Mutational analysis of a minibinder for a RelE/ParE family toxin

An arginine, carried on a strand beside a patch of aromatic and aliphatic side chains, distinguished the site studied here. It belonged to a RelE/ParE family toxin from a type II toxin-antitoxin system of Burkholderiales, the target of an 80-residue minibinder.

Toxin sequence: MHTSGPHITTLKRLPRFERDYKSLSSKLQQAVAAAVADLMKHPIPNSRRLHSLRGHRNPKIFTIDVMSNHAYKISFEIDGETAILRRVATHKHIDDAP

Starting binder sequence: SEEEEEEEDPFFNLYILRLIIRALREGDLHFSKKRIRRIARNVRRHYYGAGGSDRVVTYPELVDLIFKEIEKEEEAEEEQ

Backbone model:
Amino acid sequence: MHTSGPHITTLKRLPRFERDYKSLSSKLQQAVAAAVADLMKHPIPNSRRLHSLRGHRNPKIFTIDVMSNHAYKISFEIDGETAILRRVATHKHIDDAP
Amino acid sequence: SEEEEEEEDPFFNLYILRLIIRALREGDLHFSKKRIRRIARNVRRHYYGAGGSDRVVTYPELVDLIFKEIEKEEEAEEEQ
């Protein structure tokens, strides 16, 4: 079977992601770390609902879910095998400003 | 110090811990929380010396580092 989806081996983090992360509760911080660790899997688990955001092509912006209730998302760019983490915020905030 | 490293980059510390827990679970290894945290600390030191978050971390490389650390611990216990 051909494995689809990105193969991520390297992570970078924008300053906004670092600030977002520091503001989260300990429980959310643990959930975010687990979600980012799933980016290192190939394929990325379906439960993370990886998809690209409409209207963002230069660069393309992707999101994954942090928790099963879909309340929080991580937005990121992909450059080769590098995921560049942009933000972690509520679903609404990510849709408004990824 | 250990505490300073955890405060310096708390995201990376938790991220590596999650990868270690996954590797141990897949290997059907059941270690105490204290032992897992110690392994995680030693594995993270490998990456901090190389700029931390910019280092390529593949799952096979991580698994190798984990088992190397386990081996070092067991050798130290035998040499007492």

In the starting complex, binder Asp9 formed a salt bridge with that arginine, toxin Arg13, while the binder's second helix lay against the toxin's helical face. All mutations were made in the binder, and each variant was built on and compared with the working design, the best found up to that point. Structures were modelled and effects on binding were judged from a computed interface score, with nothing measured.

The first variant was Phe11Tyr/Leu19Tyr, both in the second helix. Phe11 sat among toxin Arg13, Phe17, Tyr21 and Val36, and Leu19 rested on toxin Ala37. Predicted binding was weaker, and the binder could not be placed reliably. A hydroxyl may have been costly to bury in the largely nonpolar pocket, or a ring too bulky against the alanine, but the two effects were not separated.

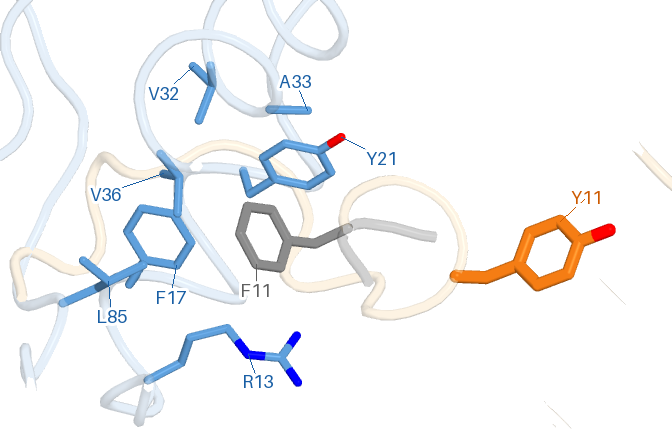
Phe11Tyr is overlaid on the earlier pose near toxin Arg13, Phe17, Tyr21 and Val36, with the old side chain gray, the new one orange and toxin residues blue. Throughout, dashed lines are the polar contacts of just the one model drawn; the discussion ignores those that don't recur across predictions.

Leu19Lys changed only the leucine lying on toxin Ala37. The calculation disfavored it and gave no dependable complex. An alanine methyl group offers nothing to compensate a charge, so this position probably needed a nonpolar side chain.

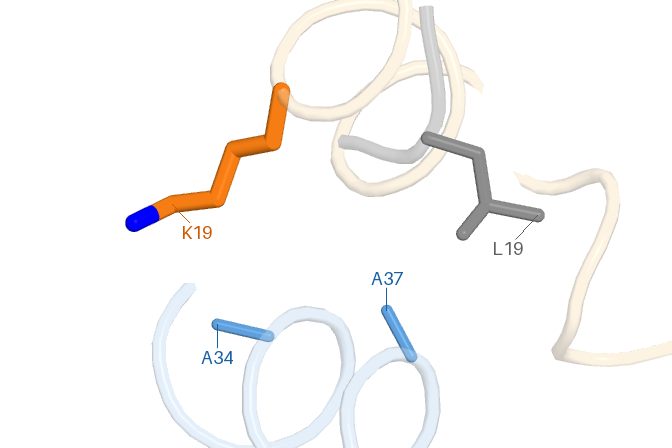
Leu19Lys is overlaid on the earlier pose beside toxin Ala34 and Ala37.

Phe12Asp replaced a second-helix ring that only grazed toxin Arg13. This variant underperformed in silico, and its position on the toxin was uncertain. So slight a contact did not explain the result, although aspartate is a poor helix former and may have unsettled the binder itself.

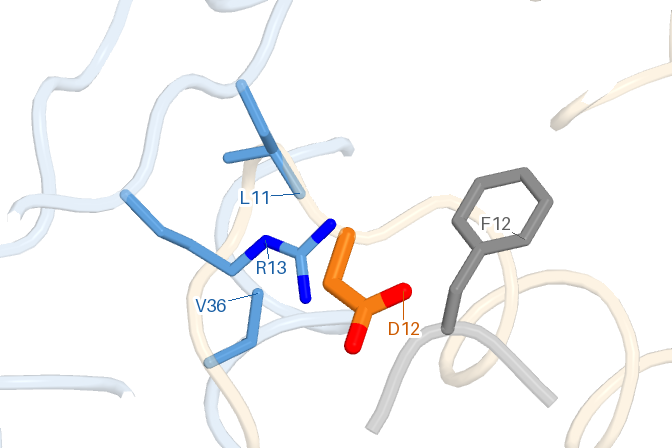
Phe12Asp is overlaid on the earlier pose near toxin Leu11, Arg13 and Val36.

Glu7Leu/Glu74Arg altered glutamates in the first and fourth helices, neither in steady contact with the toxin. The pair was inferior by the score and yielded no trustworthy arrangement of the chains. The contacts offered no explanation.

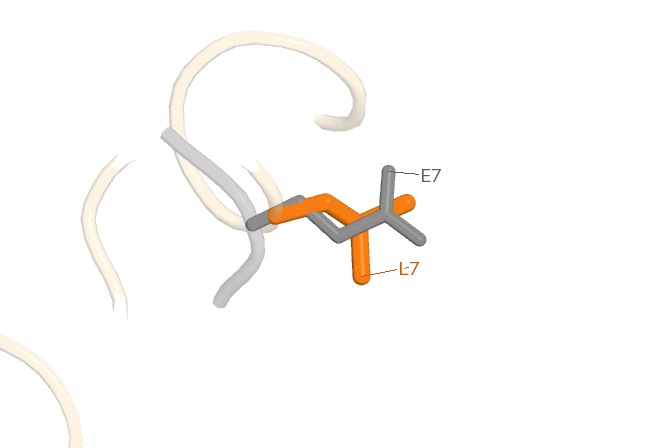
Glu7Leu is shown with no toxin residue near enough to draw.

Phe11Glu/Val56Thr changed the ring in the toxin's Phe17 and Tyr21 pocket, along with a loop valine that brushed toxin Thr9 and Thr10. The mutations were predicted to impair binding, and no clear binding mode emerged. Despite the nearby toxin Arg13, a carboxylate was probably a poor substitute for a ring in such nonpolar surroundings, though the threonine may also have contributed.

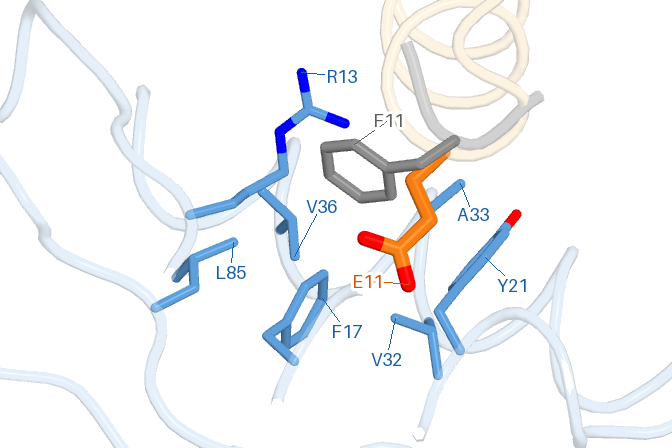
Phe11Glu is overlaid on the earlier pose among toxin Arg13, Phe17, Tyr21 and Val36.

Phe11Met/Arg18Lys/Leu19Gln/Arg22Met ran along the second helix. Besides the pocket phenylalanine and the leucine on toxin Ala37, it replaced Arg18, which lay across toxin Ala33 and Ala34, and Arg22, which pressed against the like-charged toxin Lys41. Predicted binding weakened, leaving the complex poorly defined. Loss of the ring and added polarity at position 19 were both plausible causes.

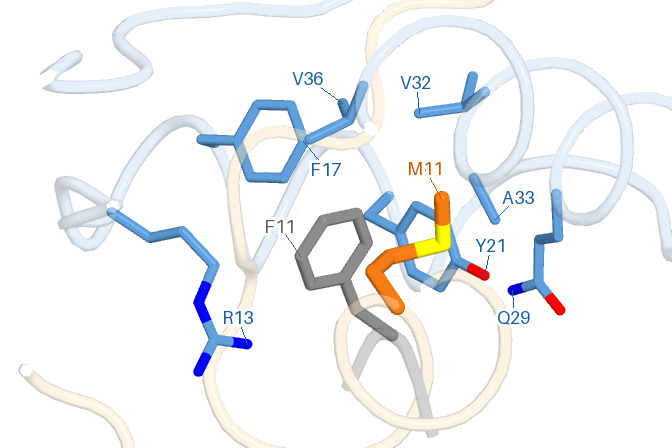
Phe11Met is overlaid on the earlier pose near toxin Arg13, Phe17, Tyr21 and Val36.

Arg22Leu/Thr58Ile put aliphatic side chains in place of the arginine beside toxin Lys41 and a loop threonine resting on toxin Thr9. The variant was disfavored by the calculation and had no reliable placement. Removing a likely charge repulsion was evidently not sufficient in this combination.

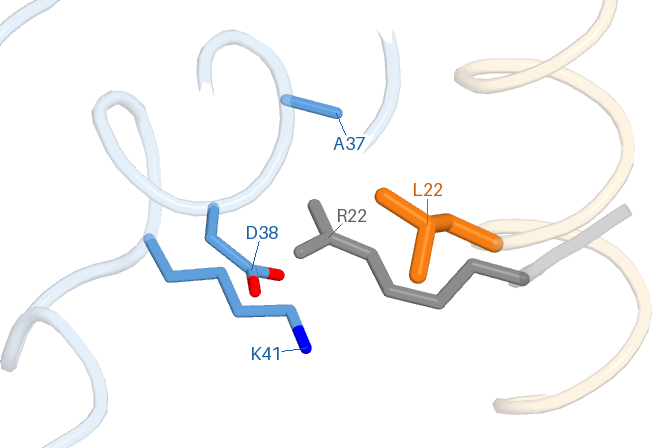
Arg22Leu is shown beside toxin Ala37, Asp38 and Lys41.

Arg18Glu/Arg22Gly replaced both the arginine over toxin Ala33 and Ala34 and the one next to toxin Lys41. It underperformed the working design in silico, and its contacts could not be assigned. Glycine may have loosened the helix, but its effect could not be distinguished from that of the charge reversal.

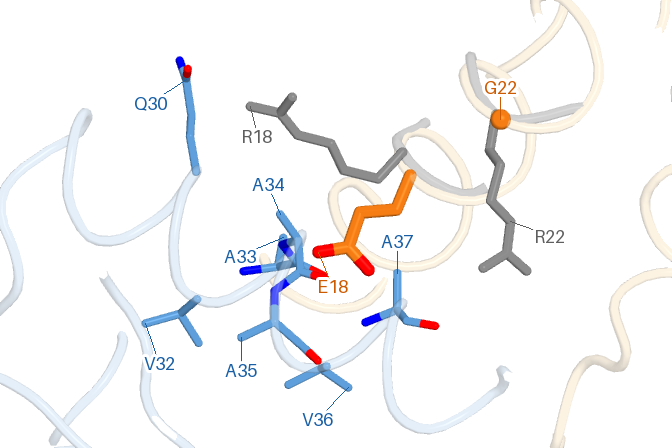
Arg18Glu/Arg22Gly is overlaid on the earlier pose along toxin Gln30, Ala33, Ala34 and Ala37.

Val56Ser changed only the loop valine that lightly touched toxin Thr9 and Thr10. Predicted binding was essentially unchanged, and the starting sequence remained the working design. The serine made similarly faint contact with toxin Thr10 and Leu11. This tolerance of a small polar residue suggested that Phe11Glu had been the main liability in Phe11Glu/Val56Thr.

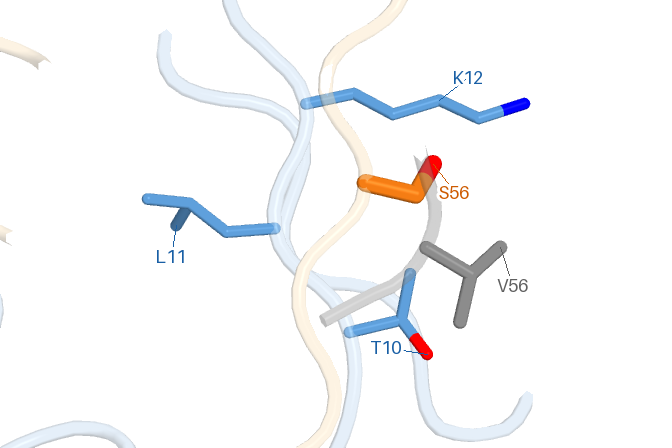
Val56Ser is shown near toxin Thr10, Leu11 and Lys12, with the old binder overlaid on the new pose.

Val57Ile enlarged the next loop residue, which had only marginal contact with toxin Thr9 and Met40. Predicted binding was far stronger, and the variant became the working design. Ile57 formed a backbone-to-backbone hydrogen bond with Leu11 of the toxin's strand. Binder Asp54 also gained a backbone hydrogen bond to toxin Arg13, and binder Tyr59 settled against toxin Thr9 and Met40. The larger β-branched side chain probably acted indirectly, seating the loop where its main chain could pair with the strand.

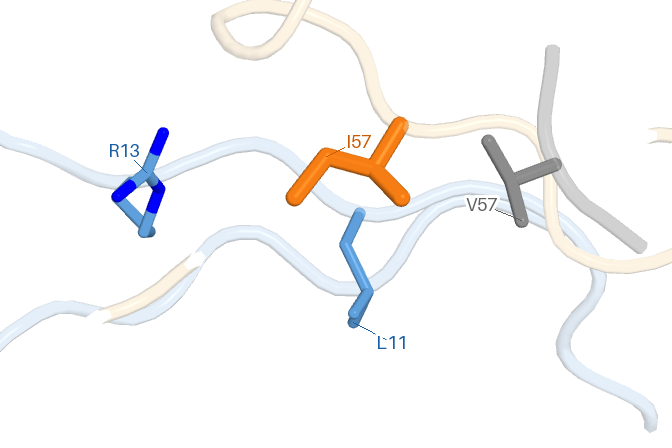
Val57Ile is shown near toxin Leu11 and Arg13, with the old binder overlaid on the new pose.

Arg22Tyr/Asp54Val came next. Arg22, still against toxin Lys41, now also donated a hydrogen bond to the backbone of toxin Ala37, while Asp54 linked the loop to toxin Arg13. The variant was far inferior by the score and could not be positioned with confidence. Valine may have disturbed the loop, or tyrosine may have fitted poorly beside the lysine.

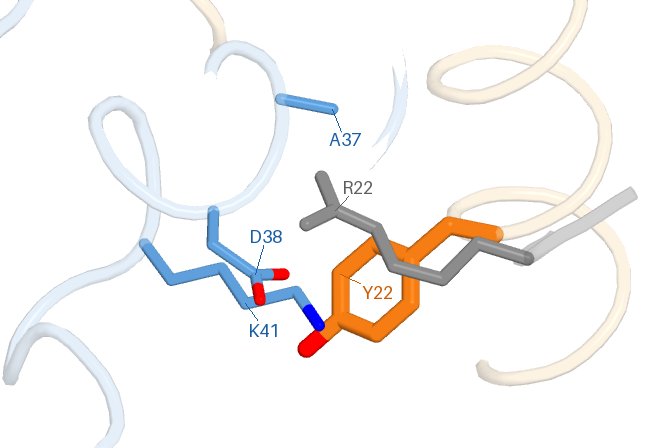
Arg22Tyr is shown beside toxin Ala37, Asp38 and Lys41.

Phe11Trp/Leu14Ile/Tyr15Leu/Tyr59Asn changed the pocket residue and three others. In the second helix, Leu14 touched toxin Gln29 and Gln30, and Tyr15 touched toxin Leu11, Val36 and Ala37. Tyr59, in the fourth helix, lay on toxin Thr9 and Met40 and shared a main-chain hydrogen bond with the threonine. The calculation strongly disfavored the set and produced no convincing complex. Tryptophan may have overfilled the pocket, although no single mutation could be blamed.

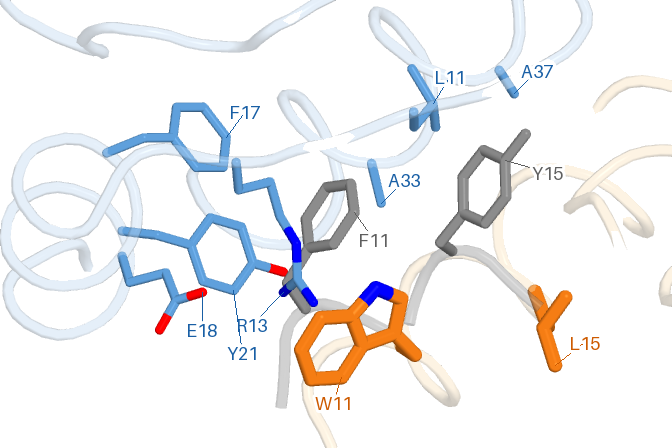
Phe11Trp/Tyr15Leu is overlaid on the earlier pose near toxin Leu11, Arg13, Phe17, Tyr21 and Ala37.

Phe12Leu/Asp54Glu altered two neighbors of toxin Arg13, the ring that grazed it and the loop residue hydrogen-bonded to it. The pair was predicted to impair binding severely. Leu12 kept the slight contact, whereas Glu54 had no persistent contact with the toxin. Both variants that replaced Asp54 had thus fared badly, suggesting that its short side chain helped to shape the loop, though neither changed it alone.

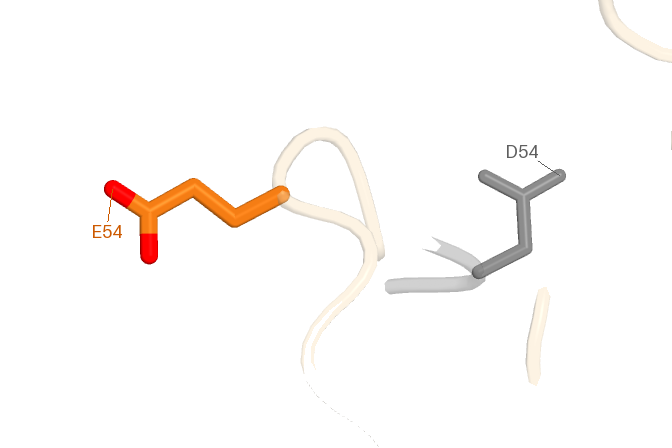
Asp54Glu is shown with the old binder overlaid on the new pose and no toxin residue near enough to draw.

Tyr15Leu/Arg22Asn shortened the side chain lying on toxin Leu11, Val36 and Ala37, and the one reaching toxin Ala37 and Lys41. It outperformed the working design in silico, and both mutations were carried forward. Leu15 retained contact with toxin Val36 and Ala37, while Asn22 only skimmed toxin Ala37, Asp38 and Lys41. Binder Phe11 and Ile57 now reached toxin Leu11, and binder Tyr59 reached toxin Ile8. The smaller leucine may have let its neighbors close in, and asparagine may have relieved repulsion from the lysine. Other uncharged residues at position 22 had appeared in disfavored variants, however, so charge removal alone could not be credited. The result also suggested that Tyr15Leu had not been the chief fault in the earlier four-mutation variant.

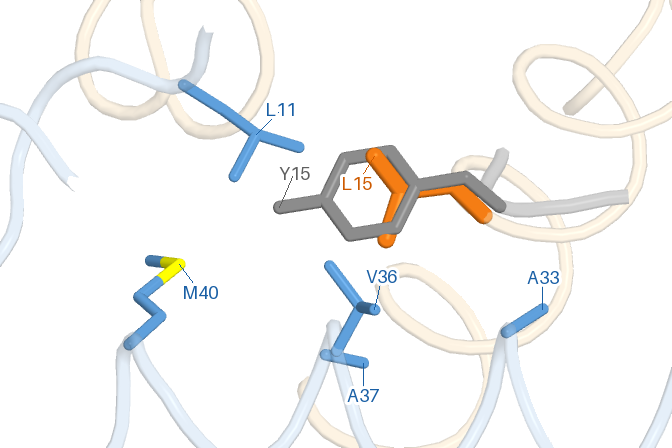
Tyr15Leu is shown among toxin Leu11, Ala33, Val36, Ala37 and Met40.

Glu7Leu/Leu14Asn/Arg18Glu/Tyr59Gly spanned three helices. Glu7 had no stable toxin contact, Leu14 lay on toxin Gln29 and Gln30, and Arg18 covered toxin Ala33 and Ala34. Tyr59 touched toxin Ile8, Thr9, Leu11 and Met40 and hydrogen-bonded to the toxin backbone at Thr9 and Val36. The variant was superior by the score and became the working design. Asn14 formed a hydrogen bond with toxin Tyr21, Glu18 covered the same alanines, and Leu7 remained out of steady contact. Gly59 kept the main-chain bond to toxin Thr9, which needs no side chain. Binder Leu15 gained contact with toxin Met40 as binder Val63 lost it, and binder Phe11 and Ile57 no longer packed against toxin Leu11. The new hydrogen bond was a plausible source of the gain, but was not tested alone. Glu7Leu and Arg18Glu had each appeared in a disfavored pair, where the partner mutation or the earlier background may have been responsible.

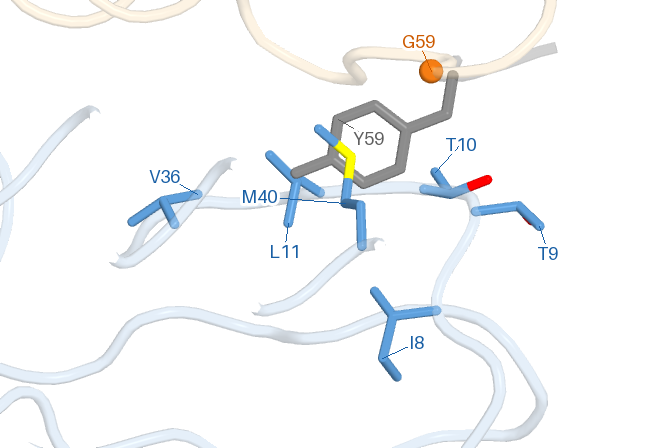
Tyr59Gly is shown near toxin Ile8, Thr9, Leu11, Val36 and Met40.

Phe11Ile/Leu19Gly/Asn22Tyr/Thr58Tyr replaced the pocket ring, which now also touched toxin Leu85, and the leucine on toxin Ala37 and Met40. Asn22 had only glancing contact with toxin Ala37 and Lys41, as did Thr58 with toxin Thr9 and Thr10. Predicted binding was far weaker, with no well-defined complex. The likeliest reason was the simultaneous loss of nonpolar packing at positions 11 and 19, perhaps compounded by a glycine within the helix.

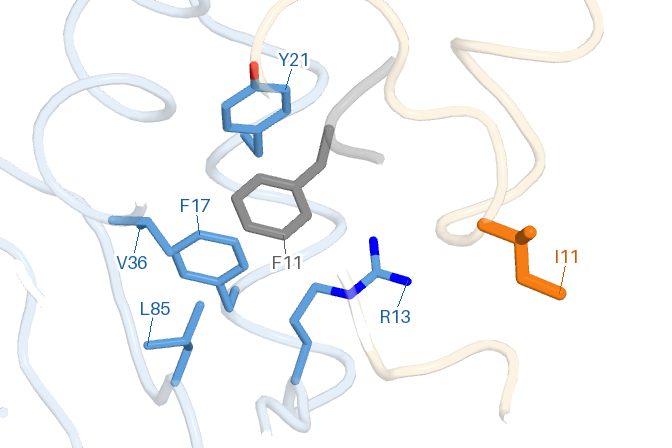
Phe11Ile is overlaid on the earlier pose among toxin Arg13, Phe17, Tyr21, Val36 and Leu85.

The best design overall therefore carried Glu7Leu/Leu14Asn/Tyr15Leu/Arg18Glu/Arg22Asn/Val57Ile/Tyr59Gly. Its predicted binding was far stronger than that of the starting design, and its interface was modelled with confidence.

Final binder sequence: SEEEEELEDPFFNNLILELIINALREGDLHFSKKRIRRIARNVRRHYYGAGGSDRVITGPELVDLIFKEIEKEEEAEEEQ

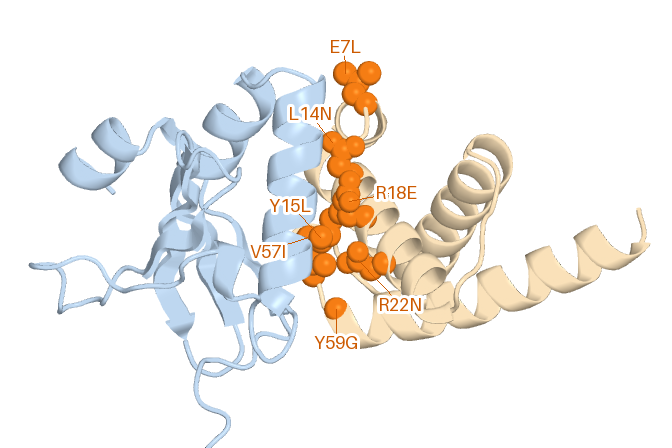
The final complex is shown with the toxin pale blue, the binder pale orange and the side chains that differ from the start as orange spheres.

The predictions favored a binder that engaged both the toxin's helical face and its adjoining strand. On the helical face, they favored phenylalanine at binder position 11, in the pocket of toxin Arg13, Phe17, Tyr21, Val36 and Leu85, and leucines at 15 and 19 over toxin Val36, Ala37 and Met40. Around this core, binder Asp9 paired with toxin Arg13, binder Pro10 rested on toxin Tyr21, and binder Asn14 hydrogen-bonded to the same tyrosine. Position 18 covered the toxin's alanines with either charge, and position 22 accommodated a small neutral amide.

Along the strand, the predictions favored isoleucine at binder position 57, the only mutation to give a gain on its own, with aspartate at 54 and backbone hydrogen bonds from positions 54, 57 and 59 to toxin Arg13, Leu11 and Thr9. They disfavored lysine at binder position 19 and aspartate at 12. Every variant that replaced binder Phe11 or Asp54, or put glycine in the second helix, was also disfavored, although those mutations were always accompanied by others.